# Mutating a minibinder against a clostridial PRC-barrel protein

The target is a PRC-barrel domain-containing protein from Clostridia.

Target sequence: MRNMRLLVGMPVICEGRKLGRVVQAQASDDLTHMIGLFIDAGIRGTRFIPSKDVIMLGEVAILVDSAGQRSERKDCGYPRRALDTEGKRLGAICSANVNEISLNIESLELSTGWLEDILSGRRRVKQFSVTQPGGEVVVIEWEGETE

Starting binder sequence: GEEELVSMAKRAAKNPEFKYLLEALADGTNPYFVKHAMKDATEEEKRLVRRLAKVYARLRRQQ

Folding the sequences together gives this model.
Amino acid sequence: MRNMRLLVGMPVICEGRKLGRVVQAQASDDLTHMIGLFIDAGIRGTRFIPSKDVIMLGEVAILVDSAGQRSERKDCGYPRRALDTEGKRLGAICSANVNEISLNIESLELSTGWLEDILSGRRRVKQFSVTQPGGEVVVIEWEGETE
Amino acid sequence: GEEELVSMAKRAAKNPEFKYLLEALADGTNPYFVKHAMKDATEEEKRLVRRLAKVYARLRRQQ
């Protein structure tokens, strides 16, 4: 299980050489899996490495089998806000936890505020589906216990 | 108080992202991560977390 936000700053190694460092991991619009990594490759600029080229999310480095493609974008933009199917705010999606091998998203971490997260923790949503994918706002149906 | 800061640092460290942030701040490492982790924090929140990082570093050394 790897937290996608904790990938930020990790070195990326291709064919035994450091390509750069992770700027951000990008999730699919339906939040089912990681689709790739934005990399700061120094003088090579920003590169995007699709998940199919990721060999391993290591403890100290990420191994990839391609240098990816140059990207005009430097990240995937803004955090997404989550609503339930009744329109109630669930929080901002600040990170996700992925399976280290499949790169499938197994849980989301929702934030209600930066300081509130520190004081009270973040909400983790494990059994969910996105019913209305979108840009800045997504609608989530989730199967957590009610009570 | 100092006791409150210790309690807050211990609670924050239970979340891997905040633990890593406290470590990065205490050690002066990985400015890429620190910048992204704190981009939505107010100046007051930044001051608090830097104090938490100092407390965390002290707790780590006492072990």

All structures and outcomes here are computed predictions, and none has been confirmed by experiment.

## F18R/F33Y

The starting design is the first reference, the best design so far, and it has no reliable placement on the target. What happens when binder Phe18 in helix 2 becomes a charged arginine and Phe33 in helix 3 gains a hydroxyl?

Result: The mutant is expected to be a weaker binder. Its placement is also uncertain, so contacts cannot explain why.

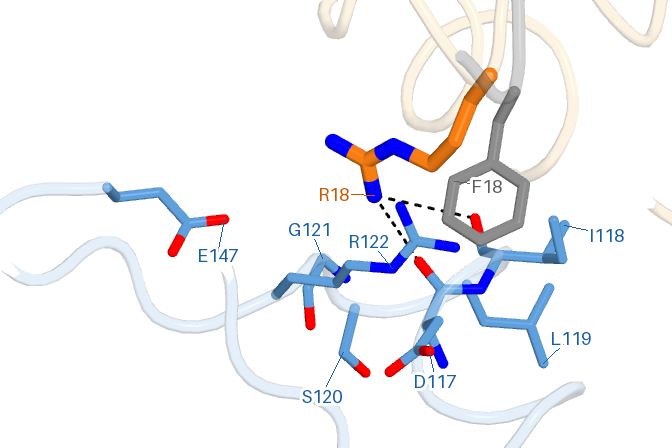
F18R near target Asp117 to Arg122 and Glu147, with the old side chain gray, the new one orange and target residues blue. Here and below, any dashes link polar atoms that lie close in one sampled model; the description keeps to bonds found in a majority of the models.

## R11K/Y32P

Neither binder Arg11 in helix 1 nor Tyr32 in helix 3 has dependable contacts. Lysine keeps the positive charge, while proline restricts the backbone. Does the pair help?

Result: Predicted binding is about the same, and the placement stays unresolved. Neither mutation is kept.

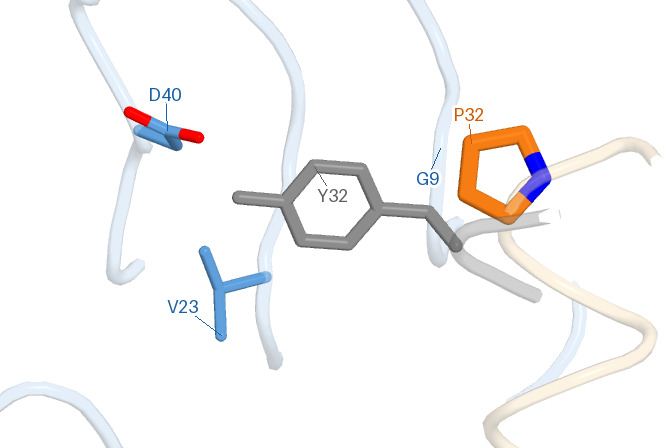
Y32P near target Gly9, Val23 and Asp40.

## F33E

Binder Phe33 has no established partner on the target. How does a negative charge fare in place of its ring?

Result: The mutation is predicted to weaken binding. With neither complex well defined, the cause remains open.

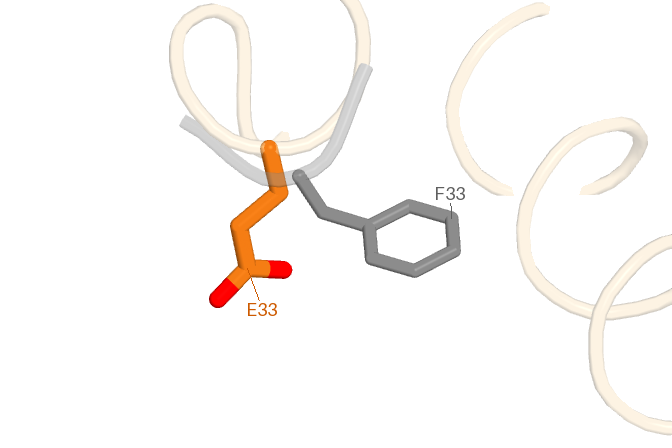
F33E, with the old binder laid onto the new pose and no target residue close enough to draw.

## Y32W

Binder Tyr32, whose contacts are still uncertain, becomes tryptophan. Does a larger aromatic surface matter?

Result: Binding is expected to be essentially unchanged. Trp32 lies against target Arg21, a common pairing of ring and cation, but brings no evident benefit and is not kept.

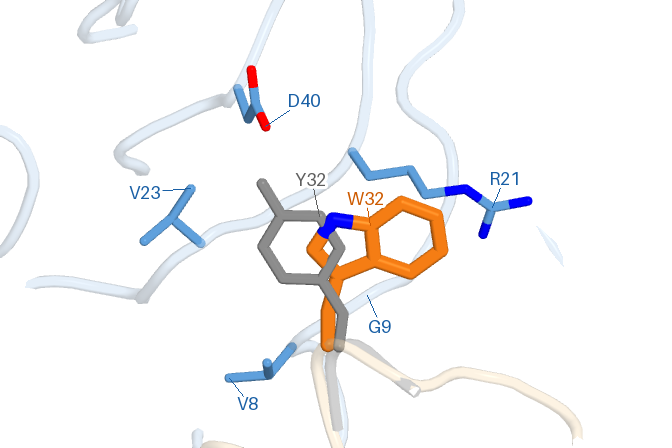
Y32W near target Val8, Gly9, Arg21, Val23 and Asp40.

## E17I

Binder Glu17 sits in helix 2, with no trustworthy contacts in the reference. What if a branched hydrocarbon replaces its acidic side chain?

Result: This is expected to hurt. The mutant's position on the target is too uncertain to suggest a reason.

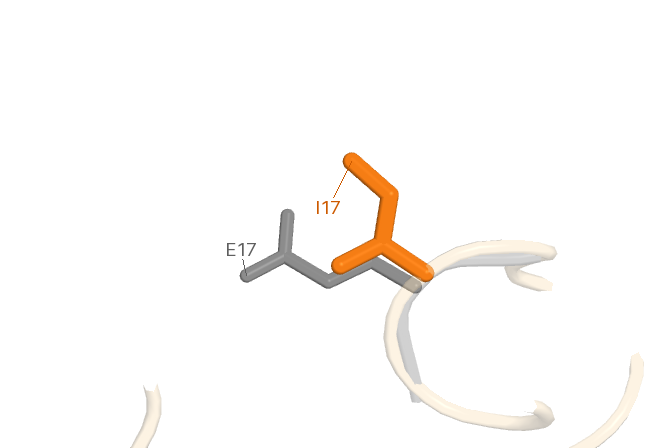
E17I, with the old binder superimposed on the new pose and no target residue near enough to show.

## H36V/V49I

Binder His36 in helix 3 and Val49 in helix 4 also lack defined partners. What follows from making the first nonpolar and the second a little larger?

Result: The mutant is expected to be a stronger binder and becomes the reference. It has a defined placement, with Val36 against target Val8 and Ile49 against target Trp114. Better hydrophobic matching is a plausible reason, though neither mutation can be credited alone.

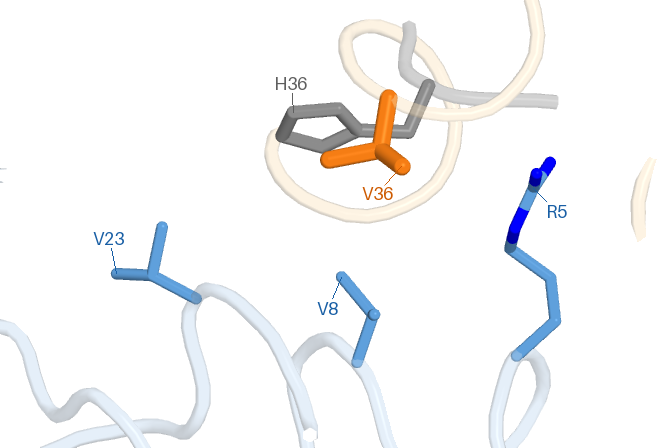
H36V near target Arg5, Val8 and Val23.

## L21V

In the new reference, binder Leu21 in helix 2 rests against target Trp114. Can valine do the same job?

Result: The mutation is predicted to weaken binding, and the placement becomes uncertain. Valine is shorter and less suited to helices, so it may fail to reach the ring or may unsettle helix 2.

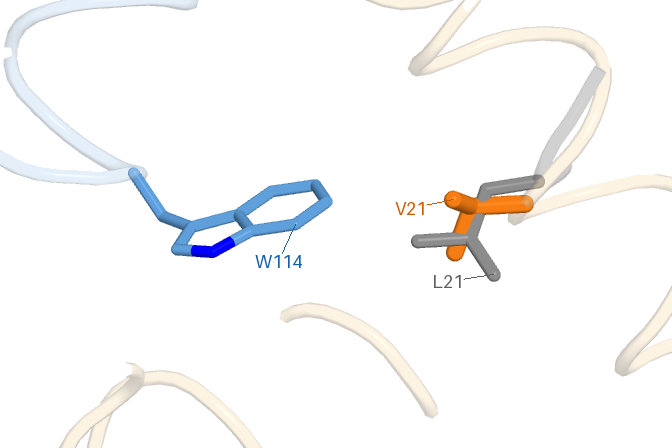
L21V beside target Trp114.

## F18L/E45Y

Binder Phe18 touches target Trp114, Asp117, Ile118 and Arg122. Binder Glu45, in helix 4, lies against target Trp114 and hydrogen-bonds to its backbone. What do leucine and tyrosine do in their places?

Result: Together they are expected to hurt. Leu18 retains only target Asp117 and Ile118, while Tyr45 touches target Trp114 without the hydrogen bond. Binder Leu48 gains contact with that tryptophan, but binder Leu21 and Met38 lose it, and binder Ala12 leaves target Ile118. The patch probably fits less well, but either mutation could be responsible.

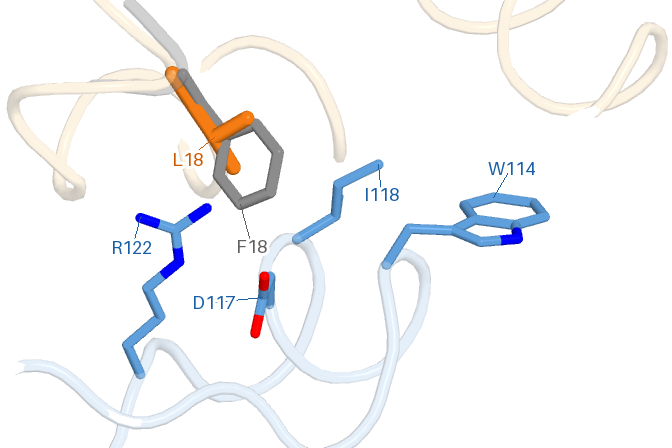
F18L near target Trp114, Asp117, Ile118 and Arg122.

## E45K

Binder Glu45, with its hydrogen bond to the backbone of target Trp114, now changes alone. What does reversing its charge do?

Result: A weaker binder is expected, and no reliable complex emerges. Lysine's side chain cannot accept a hydrogen bond as glutamate's can, which may contribute.

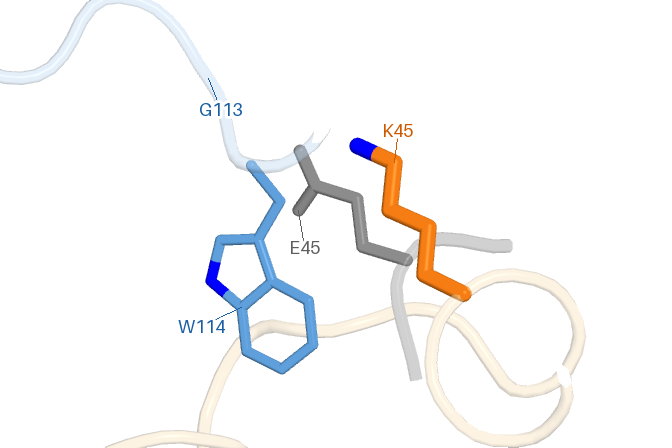
E45K near target Gly113 and Trp114.

## A12W

Binder Ala12 in helix 1 meets target Ile118. Would the much larger surface of tryptophan serve better?

Result: The mutation is expected to hurt, and the binder loses its defined placement. A space that suits a methyl group probably cannot hold an indole ring.

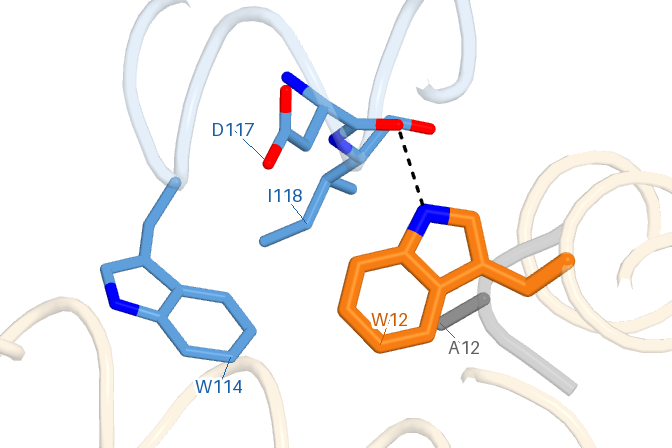
A12W near target Trp114, Asp117 and Ile118.

## R11Y

Binder Arg11 lies along target Ile118 and Leu119 and hydrogen-bonds to the latter's backbone. Can tyrosine, which also combines nonpolar surface with a polar tip, stand in?

Result: Tyrosine is predicted to weaken binding, leaving the complex poorly defined. A rigid ring may be unable to copy arginine's flexible reach.

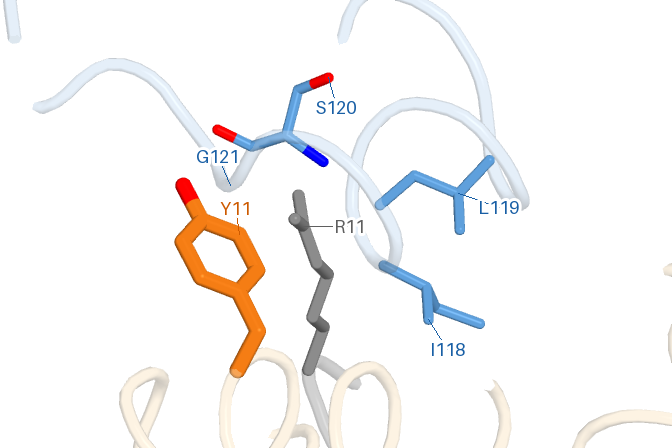
R11Y near target Ile118, Leu119, Ser120 and Gly121.

## E45H

Binder Glu45 both touches and hydrogen-bonds to target Trp114. How does histidine, a polar ring, compare?

Result: This mutant is expected to be a weaker binder. His45 touches target Trp114 and Leu115 but lacks the hydrogen bond. Binder Met8 gains target Leu119, and the backbone of binder Ala37 hydrogen-bonds to target Trp114. Meanwhile, binder Ala12 and Glu17 lose target Ile118 and Asn3, respectively. These mixed changes give no clear cause, although the lysine result also suggests a preference for glutamate.

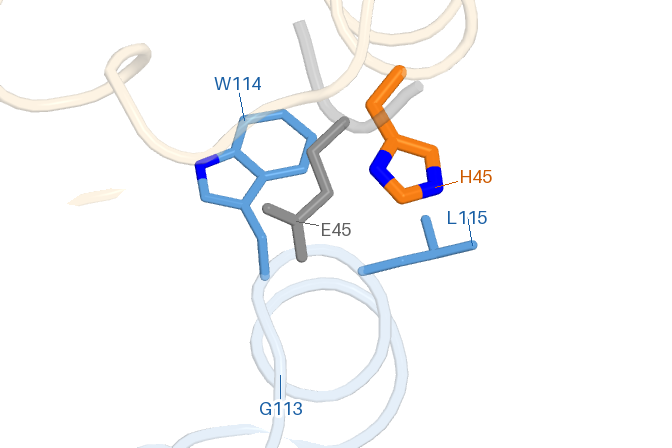
E45H near target Gly113, Trp114 and Leu115.

## A37K

Binder Ala37 in helix 3 only grazes target Arg5 and Trp114. What happens when a long, positive lysine extends from here?

Result: The mutation is predicted to weaken binding greatly, and no dependable placement remains. Lysine may crowd the interface and repel target Arg5. Light contact need not mean spare room.

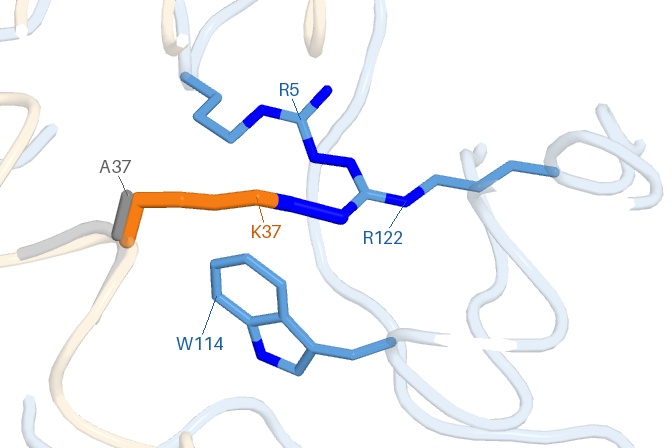
A37K near target Arg5, Trp114 and Arg122.

## Y20Q

Binder Tyr20 in helix 2 leans on target Leu6. What is the effect of trading its ring for glutamine's flexible amide side chain?

Result: The mutation is expected to help, and it joins H36V/V49I in the reference. Gln20 still touches target Leu6, so the contacts do not explain the gain. A slimmer polar side chain may simply fit more easily.

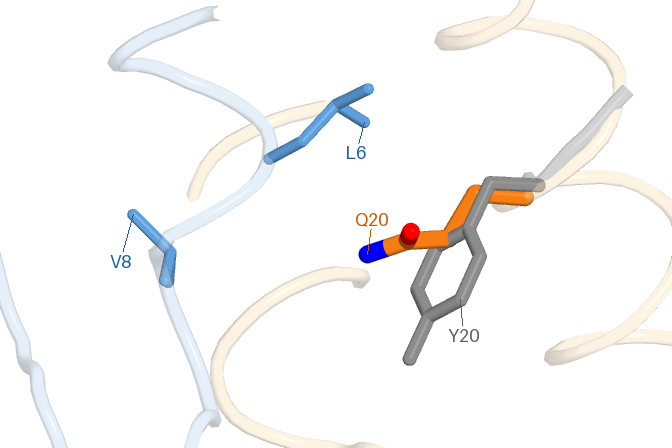
Y20Q near target Leu6 and Val8.

## R11H

In this reference, binder Arg11 rests on target Leu119. Is histidine an adequate replacement?

Result: A much weaker binder is expected, with no settled placement. Like tyrosine, histidine puts a largely uncharged ring where a long, flexible cation was, suggesting that reach, charge or both matter.

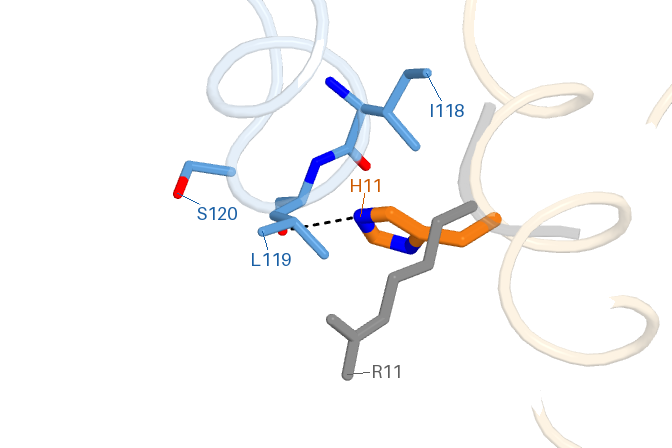
R11H near target Ile118, Leu119 and Ser120.

## F18G

Binder Phe18 still contacts target Trp114, Asp117, Ile118 and Arg122. What happens when its side chain is removed altogether?

Result: Glycine is predicted to strengthen binding greatly, and this mutant becomes the reference. Gly18 only brushes target Ile118, but helix 1 engages further: binder Met8 and Ala12 reach target Leu119, and binder Arg11 hydrogen-bonds to target Ser120. Binder Glu17 loses target Asn3, and binder Phe33 loses target Arg5.

The ring may have been a wedge holding helix 1 away from the target, so a residue with many neighbors can still be an obstacle. Leucine may have remained too bulky, although E45Y clouds that comparison.

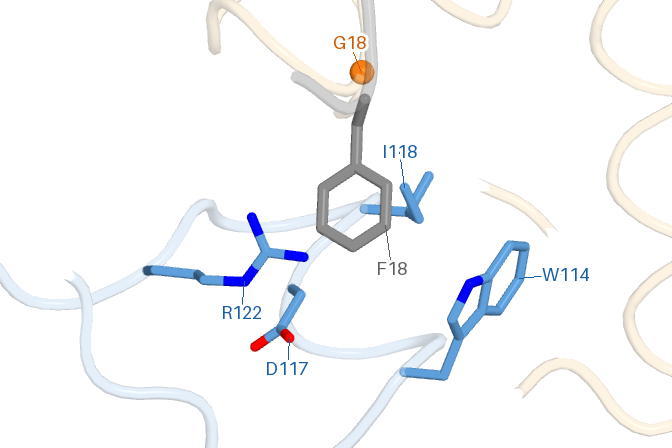
F18G near target Trp114, Asp117, Ile118 and Arg122.

## A37G

Binder Ala37 now hydrogen-bonds through its backbone to target Trp114. Glycine keeps those backbone atoms, so what does removing the methyl group do?

Result: This is expected to hurt badly, and the placement becomes unreliable. Glycine's flexibility may loosen helix 3 where the bond forms. Given the lysine result, the position seems to need a residue that is both small and helix-favoring.

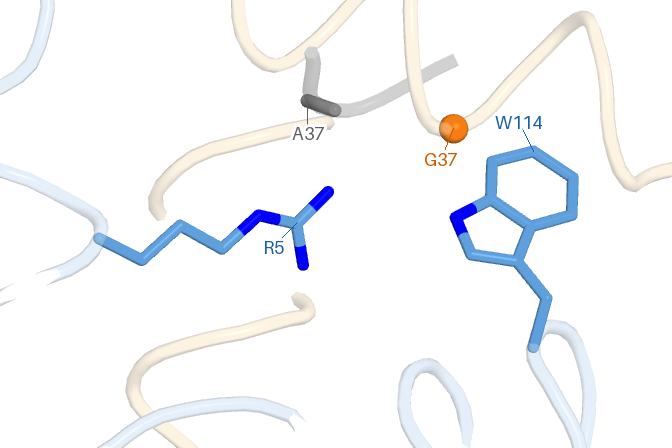
A37G near target Arg5 and Trp114.

## Y32I/E45K

Binder Tyr32 contacts target Gly9, Arg21, Val23 and Asp40, hydrogen-bonding to the aspartate. Binder Glu45 now touches target Trp114 without a hydrogen bond. How do isoleucine and lysine fare in this setting?

Result: The pair is predicted to weaken binding, so the reference stands. Ile32 retains only target Gly9 and Arg21, while Lys45 touches target Trp114 and Leu115. Binder Leu21 gains target Ile118, but binder Gln20 loses a hydrogen bond that the reference makes to the backbone of target Leu6. Losing tyrosine's ring and hydroxyl is a plausible cost, but E45K alone was unfavorable earlier, so the blame cannot be assigned.

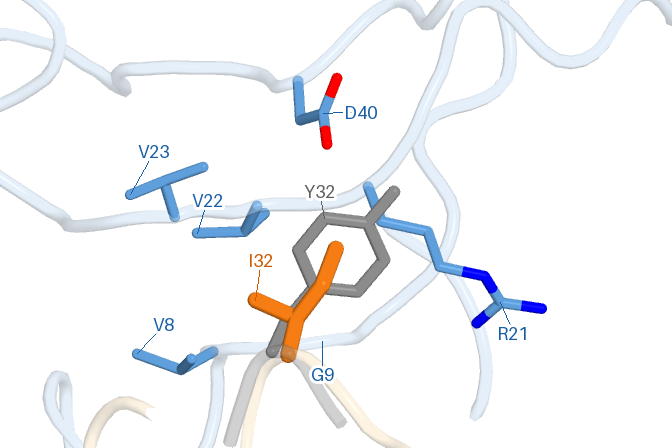
Y32I near target Gly9, Arg21, Val23 and Asp40.

## What this target wants from a binder

The best design carries F18G/Y20Q/H36V/V49I. It has a confidently modelled interface and is expected to be a much stronger binder than the start.

Final binder sequence: GEEELVSMAKRAAKNPEGKQLLEALADGTNPYFVKVAMKDATEEEKRLIRRLAKVYARLRRQQ

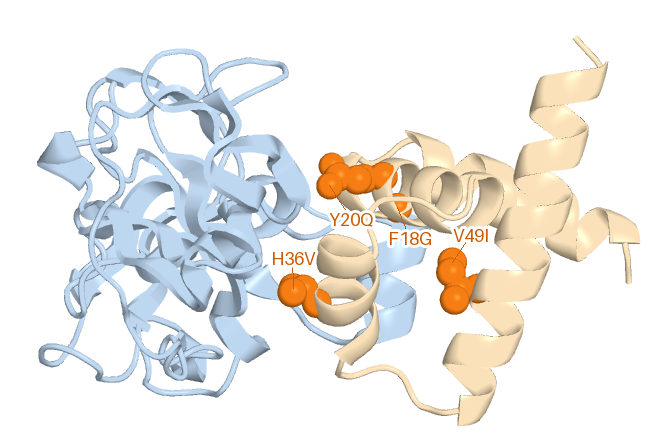
The final complex, with the target pale blue, the binder pale orange and side chains that differ from the start as orange spheres.

The predictions favor nonpolar side chains around the target's hydrophobic helix. Binder Leu21, Ala41 and Ile49 meet target Trp114, and binder Leu48 meets target Leu115. Binder Met8 and Ala12 cover target Leu119, with the alanine also touching target Ile118. At another patch, binder Phe33 and Val36 together cover target Leu6 and Val8.

Polar groups complete the modelled interface. Binder Glu17 forms salt bridges with target Arg5 and Arg122, which may explain why isoleucine suited it poorly. Binder Arg11 and Tyr32 hydrogen-bond to target Ser120 and Asp40, respectively, and binder Asn15 and Gln20 to the backbones of target Ile118 and Leu6. The case for Tyr32 is less firm, since replacing it in the starting design made little difference.

Along the binder, the predictions favor glycine at 18, glutamine at 20, alanine at 12 and 37, arginine at 11 and glutamate at 17 and 45. They argue against rings at 11, bulk at 12 or 18, shortening Leu21, a negative charge at 33, lysine or glycine at 37, and lysine or histidine at 45.